Single-residue variants of a minibinder against an Asp23/Gls24 family protein

The target is a bacterial Asp23/Gls24 family envelope stress response protein.

Target sequence: MKQGIRPPGKTTIAPEVLVSIARLTALSVPGVRRLALAPTDINKIFHHGVNEGVEIRVENDTVYADIHVILNRDVNVRDVSRTIQTQVARAFSEMVGMEVGKVNIHIEDIDFSPVSES

Starting binder sequence: SEIELRRYKRAKRGIQRFLRSFQAQLSAALGANDDSPENADFIQHLRDLIAEPKELIGKFEGFIAALQ

Modelled complex:
């Protein structure tokens, strides 16, 4: 038995890795300040990473993701969202070799930096 | 399996790229000559964020070793 970390017969990478890839990819996109916690009032049986701003579901080696982000001020929301979608889908395909179903981007807030005047 | 091994190796390389990107951002933030509390919080955020890919790379190295 050469596979000591994962049970035999499972060829899917660990969901925590998918969550980390999505988080790191989104945070690497210019204009993204941080991730936001997803709303928690939804049934989460098939979702991973909600406490980390990412909801990952895997079906038949296909990845579905919902990513909740807070953006910097003065960014083009549409362009940043499309970039996140594209980069995350590319990362799943290139880094883990999985088919990507859908990547949804949820803009939860625009980061407001307090100024000295209040 | 060979499929799993390839996936972990690819993922490890991708995580290493993220680590280098965050380190570059940290270096830029440190060099910006910006002493504001906002920049200090950003620097701390980047320092905290850098820990995740480092830990994950270690886990991948363990997974890869076990599959070889």
């Amino acid at each position: 038995m050469k596979q000591g970390i994962r049970p035999p017969g499972k060829t899917t990478i660990a969901p925590e890795v998918l969550v980390s890839i999505a988080r790191l990819t989104a945070l690497s996109v210019p204009g993204v300040r941080r991730l936001a916690l997803a709303p928690t009032d939804i049934n989460k049986i098939f979702h991973h990473g909600v406490n980390e701003g990412v909801e990952i579901r895997v079906e038949n080696d296909t990845v579905y993701a919902d990513i909740h982000v807070i953006l910097n001020r003065d960014v083009n929301v549409r362009d940043v969202s499309r970039t996140i979608q594209t980069q995350v889908a590319r990362a799943f395909s290139e880094m883990v070799g999985m088919e990507v179903g859908k990547v949804n981007i949820h803009i939860e807030d625009i980061d407001f930096s307090p100024v000295s005047e209040s | 399996s060979e499929i799993e091994l390839r996936r972990y190796k690819r993922a490890k390389r991708g995580i290493q790229r993220f680590l280098r990107s965050f380190q570059a951002q940290l270096s830029a933030a440190l060099g910006a000559n910006d002493d504001s509390p906002e920049n200090a919080d950003f620097i701390q955020h980047l320092r905290d964020l850098i820990a995740e890919p480092k830990e994950l790379i270690g886990k991948f190295e363990g997974f890869i070793a076990a599959l070889q």

All structures and outcomes described here are computed predictions rather than measurements, and real binding may differ.

(1) With lysine in place of His45, in the binder's second helix, the design roughly ties with the starting sequence on predicted affinity. The histidine only grazes target Arg33, whereas lysine hydrogen-bonds to the backbone of target Leu27 and Val32. Hydrogen bonds from binder Ala11 to target Met95 and from binder Glu52 to target Ser20 disappear, perhaps offsetting the gain. The starting sequence remains the incumbent.

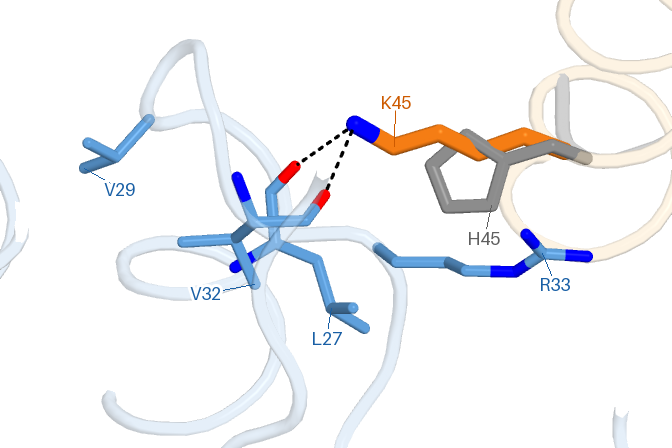
Lysine (orange) in place of binder His45 (gray, overlaid on the new pose), with target Leu27, Val29, Val32 and Arg33 in blue. Dashes in these pictures mark polar contacts in a single prediction; only those that persist from model to model count as bonds in the text.

(2) Incorporating methionine in place of Phe18, in the first helix, is predicted to boost affinity. The ring rests on target Leu24, Thr25 and Met95; methionine keeps Leu24 and Met95. Elsewhere, binder Arg10 and His45 gain hydrogen bonds to the target backbone at Ser93 and Leu27, respectively, while binder Glu52 loses its bond to target Ser20. A slimmer, flexible side chain may let the helices settle more favorably. This design becomes the incumbent.

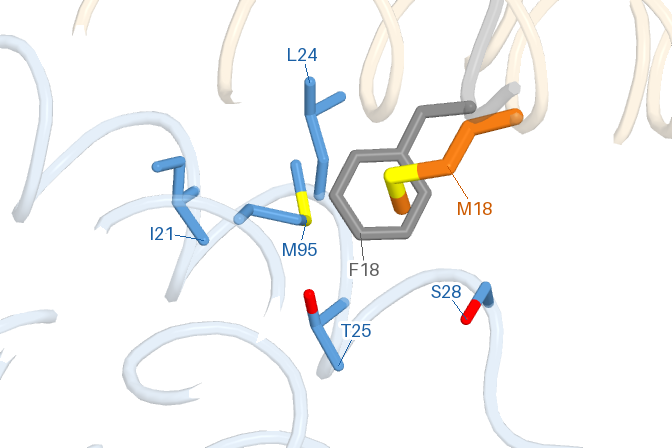
Methionine in place of binder Phe18, among target Ile21, Leu24, Thr25, Ser28 and Met95.

(3) Modeling suggests that, with valine in place of Tyr8 in the first helix, the binder loses affinity. Tyrosine lies against target Ile13 and Val17 and hydrogen-bonds to the backbone of target Ala14; valine, probably too short, makes no lasting contact. Binder Glu52 regains its bond to target Ser20, but binder Arg7 loses a salt bridge to target Asp61, and binder His45 its bond to target Leu27. Tyrosine stays.

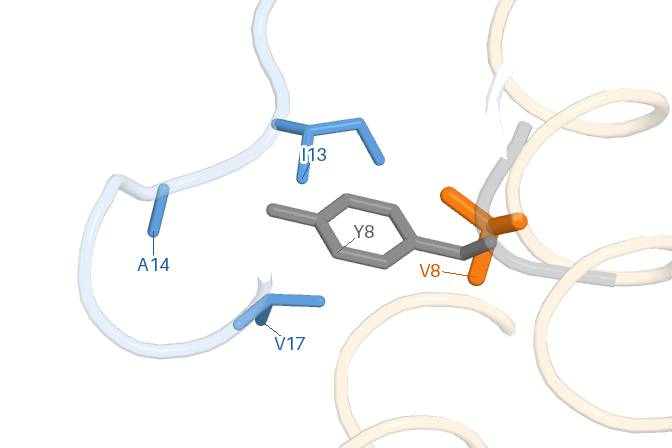
Valine in place of binder Tyr8, with target Ile13, Ala14 and Val17.

(4) With valine in place of Phe60, in the second helix, the target is expected to be bound better than by the incumbent. Both side chains touch target Val17. Binder Leu56 now also reaches that residue, and binder Lys59 meets target Glu16, so removing the ring may let this helix approach more closely. The change is carried forward, although binder Arg10 loses its bond to target Ser93 and binder Ile15 slips away from target Met95.

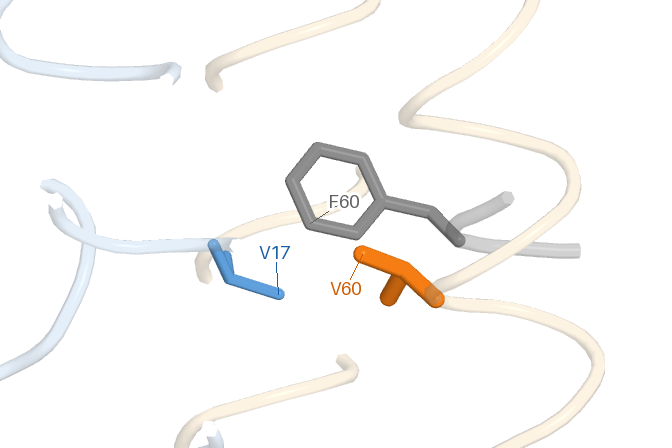
Valine in place of binder Phe60, with target Val17.

(5) If the binder acquires isoleucine in place of Arg7, in the first helix, the modeled complex is about as stable as before. Arginine forms a salt bridge with target Asp61, bonds to the backbone of target Val96 and Gly97, and lies against target Val96 and Met98. Isoleucine offers only nonpolar contact, with target Ile13 and Val96, which apparently compensates. The incumbent keeps arginine.

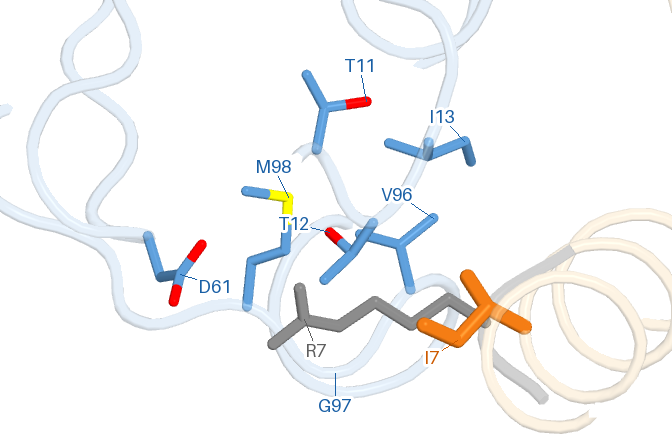
Isoleucine in place of binder Arg7, with target residues including Ile13, Asp61, Val96, Gly97 and Met98.

(6) Against the incumbent, the design with phenylalanine in place of Leu49, in the second helix, loses on predicted affinity. Leucine sits against target Leu27, and phenylalanine touches target Leu24 as well. The added contact does not explain the loss, though a rigid ring may fit this space poorly. Leucine is retained.

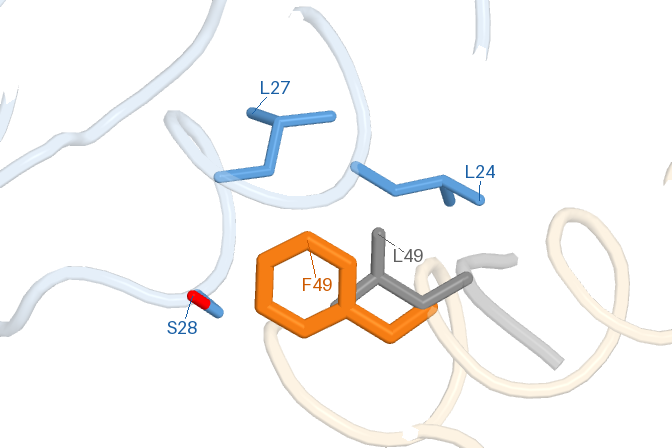
Phenylalanine in place of binder Leu49, with target Leu24, Leu27 and Ser28.

(7) Incorporating tryptophan in place of Tyr8 is predicted to reduce affinity. In the incumbent, tyrosine contacts target Ile13 and bonds to the backbone of target Ala14. Tryptophan spreads over target Ile13, Ala14 and Val17 but, like valine, lacks the hydrogen bond. That bond seems to matter more than broader coverage, and tyrosine is kept.

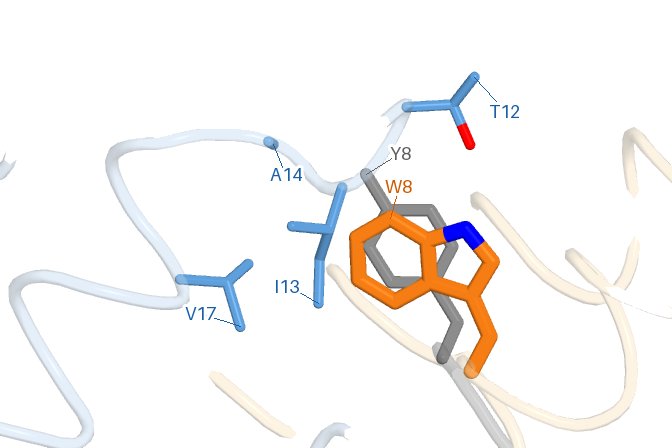
Tryptophan in place of binder Tyr8, with target Thr12, Ile13, Ala14 and Val17.

(8) Modeling suggests that, with lysine in place of His45 in the present incumbent, the binder roughly retains its affinity. Histidine already bonds to the backbone of target Leu27, and lysine adds that of target Val32. Binder Arg7 gains a hydrogen bond to target Thr12, while binder Lys59 loses a salt bridge with target Glu16. These shifts may cancel, and histidine stays.

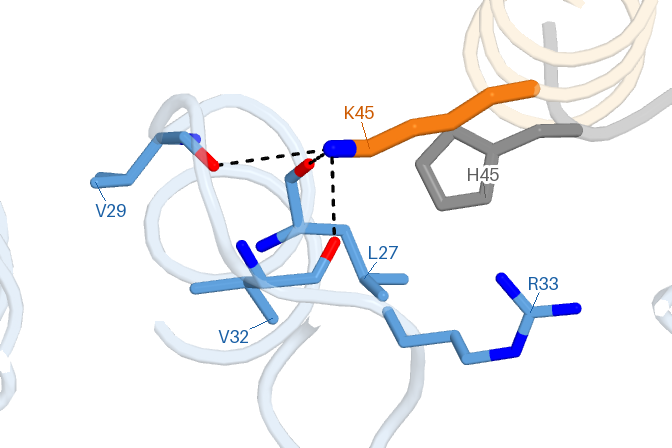
Lysine in place of binder His45, with target Leu27, Val29, Val32 and Arg33.

(9) With arginine in place of Gly14, in the first helix, the target is expected to be bound worse than by the incumbent. Glycine scarcely meets target Met95; arginine leans on it and forms a salt bridge with target Glu94. However, target Met95 loses its backbone-to-backbone hydrogen bond with binder Ala11 and its contact with binder Met18, suggesting that the side chain wedges the helix away. The change is dropped.

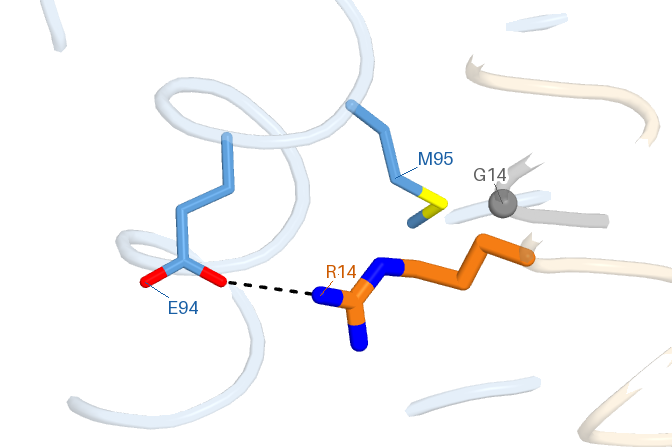
Arginine in place of binder Gly14, with target Glu94 and Met95.

(10) If the binder acquires glutamate in place of Leu49, the modeled complex is less stable. Glutamate preserves the contact with target Leu27 and adds a salt bridge to target Arg23. The ion pair may not repay the cost of stripping water from a carboxylate beside a nonpolar residue. Together with the phenylalanine result, this points to a preference for a medium-sized aliphatic side chain. Leucine remains.

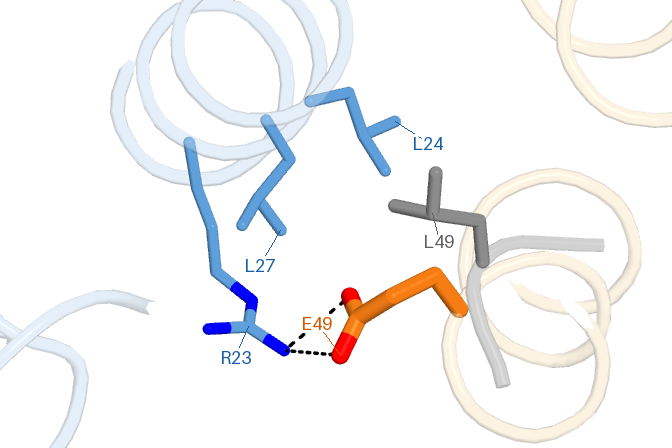
Glutamate in place of binder Leu49, with target Arg23, Leu24 and Leu27.

(11) Against the incumbent, the design with phenylalanine in place of Ile15, in the first helix, wins on predicted affinity. Isoleucine only brushes target Ile21 and Met95, whereas the ring reaches target Val17, Ser20, Ile21, Leu24 and Met95. It appears to fill a largely hydrophobic hollow between target helices, outweighing the contacts that binder Leu56 and Val60 lose with target Val17. This design becomes the incumbent.

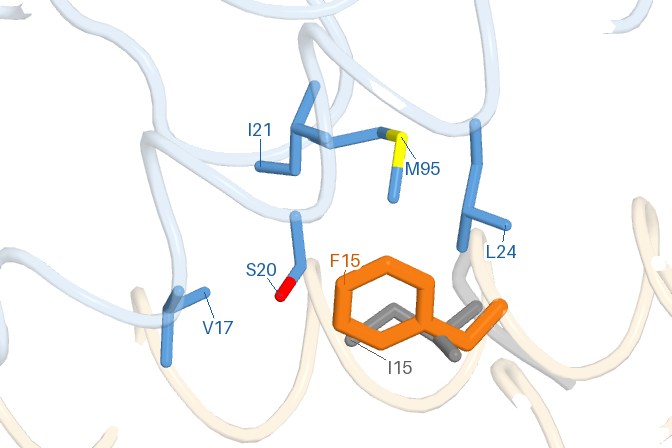
Phenylalanine in place of binder Ile15, with target Val17, Ser20, Ile21, Leu24 and Met95.

(12) Incorporating threonine in place of Pro53, in the second helix, is predicted to raise affinity. Proline rests on target Leu24 and threonine hardly reaches it, so the contacts do not account for the gain. Proline lacks the amide hydrogen needed for helical hydrogen bonding, and replacing it may allow a more regular helix. Threonine is carried forward.

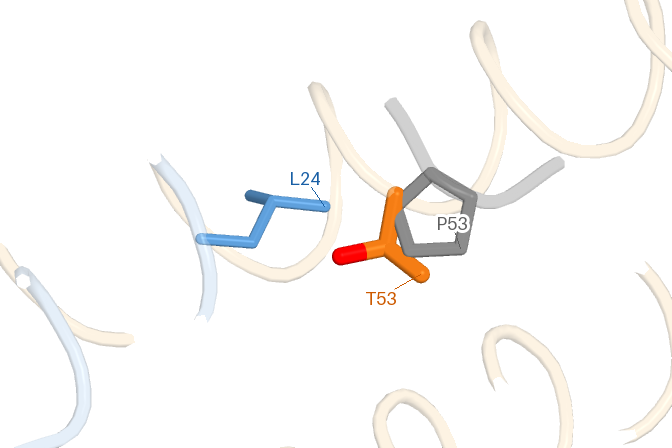
Threonine in place of binder Pro53, with target Leu24.

(13) Modeling suggests that, with tryptophan in place of Tyr8 in this newer incumbent, the binder loses a great deal of affinity. Tryptophan again extends the packing from target Ile13 to Ala14 and Val17, and again forfeits the hydrogen bond to the target's Ala14 backbone. The contacts do not show why the penalty is larger here. Tyrosine stays.

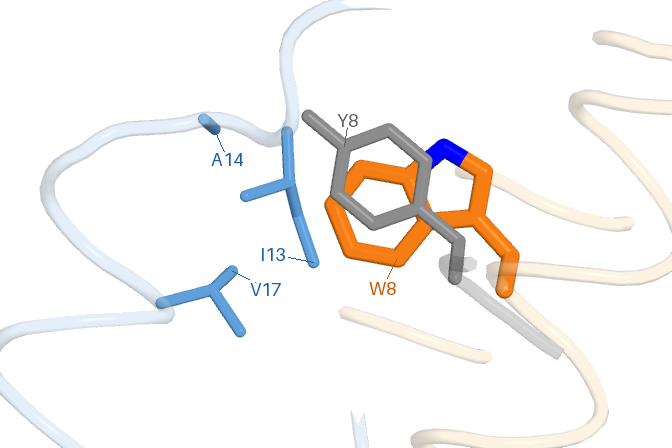
Tryptophan in place of binder Tyr8, with target Ile13, Ala14 and Val17.

(14) With tyrosine in place of Phe63, in the second helix, the target is expected to be bound about as well as by the incumbent. Either ring covers target Ala14 and Val17, and tyrosine adds a hydrogen bond to target Glu16, which may merely replace bonds to water. New contacts of binder Phe15 with target Ser20 and binder Glu52 with target Val50 bring no evident benefit. Phenylalanine is retained.

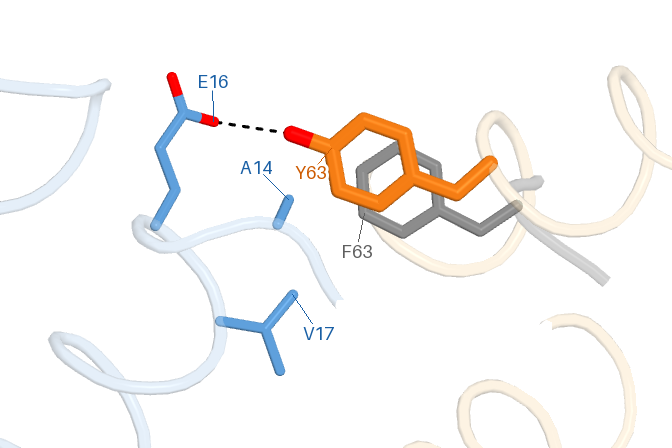
Tyrosine in place of binder Phe63, with target Ala14, Glu16 and Val17.

(15) If the binder acquires arginine in place of Lys59, in the second helix, the modeled complex is about as stable as before. Lysine lies along target Glu16 and forms a salt bridge with it; arginine keeps only the salt bridge. The shared positive charge is plausibly what counts, and the incumbent is unchanged.

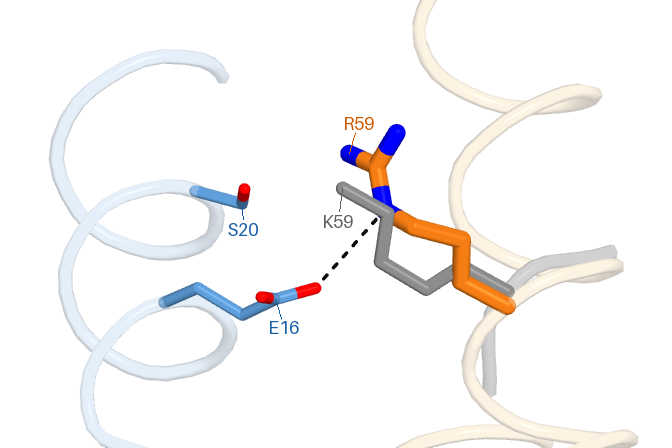
Arginine in place of binder Lys59, with target Glu16 and Ser20.

(16) Against the incumbent, the design with tryptophan in place of Gly14 loses heavily on predicted affinity. The indole presses on target Met95, which glycine only skims, and binder Thr53 gains contact with target Leu24. However, binder Arg10 loses its bond to target Ser93 and its contact with target Met95. As with arginine, the backbone bond between binder Ala11 and target Met95 breaks, implying that there is little room here. Glycine is kept.

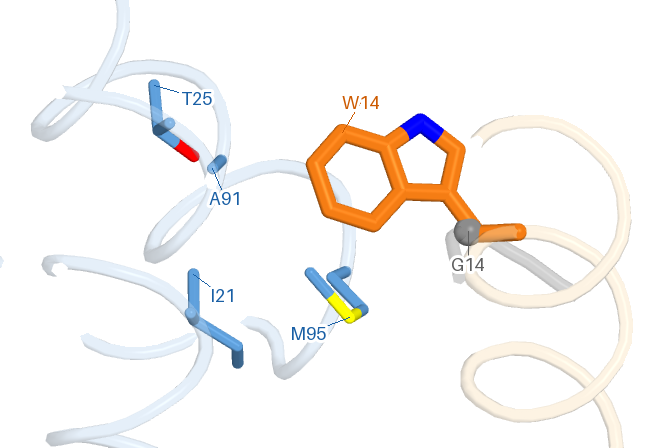
Tryptophan in place of binder Gly14, with target Ile21, Thr25, Ala91 and Met95.

(17) Incorporating leucine in place of Ala40, in the second helix, is predicted to leave affinity essentially unaltered. Alanine makes marginal contact with target Val115, in a loop, and leucine finds no consistent partner. The position seems peripheral to the interface, and alanine stays.

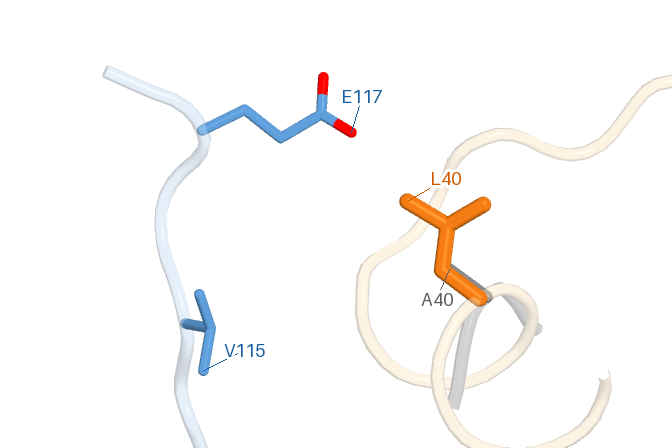
Leucine in place of binder Ala40, with target Val115 and Glu117.

The best design overall is design 12, with phenylalanine in place of Ile15, methionine in place of Phe18, threonine in place of Pro53 and valine in place of Phe60. It is predicted to bind far better than the starting sequence, and its interface is modeled with confidence.

Final binder sequence: SEIELRRYKRAKRGFQRMLRSFQAQLSAALGANDDSPENADFIQHLRDLIAETKELIGKVEGFIAALQ

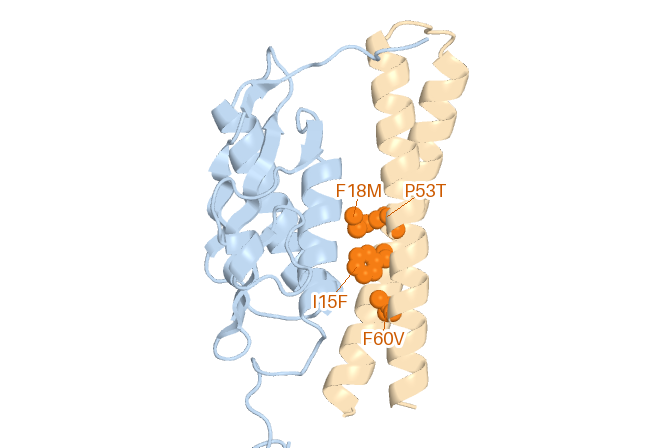
The final complex, with the target pale blue, the binder pale orange and the side chains that differ from the start as orange spheres.

The predictions favor a hydrophobic center matched in size to the target: an aromatic ring at binder position 15, against target Val17, Ile21, Leu24 and Met95, and a flexible methionine beside it at 18. Glycine at 14 appears to let binder Arg10 and Ala11 bond to the target backbone from Ser93 to Met95. Binder position 8 does best with tyrosine, which combines packing on target Ile13 with a hydrogen bond to target Ala14, while position 7 accepts arginine or isoleucine.

On the binder's second helix, the predictions favor leucine at 49 against target Leu27, threonine over proline at 53, and valine over phenylalanine at 60. Lysine and arginine serve alike at 59 opposite target Glu16, as do phenylalanine and tyrosine at 63 over target Ala14 and Val17. Binder positions 40 and 45 tolerate the alternatives examined.

The changes to avoid in the binder are bulky side chains at 14, valine or tryptophan at 8, and phenylalanine or glutamate at 49. In these models, an added salt bridge or wider contact is no assurance of tighter binding, particularly when it costs a hydrogen bond to the target's backbone.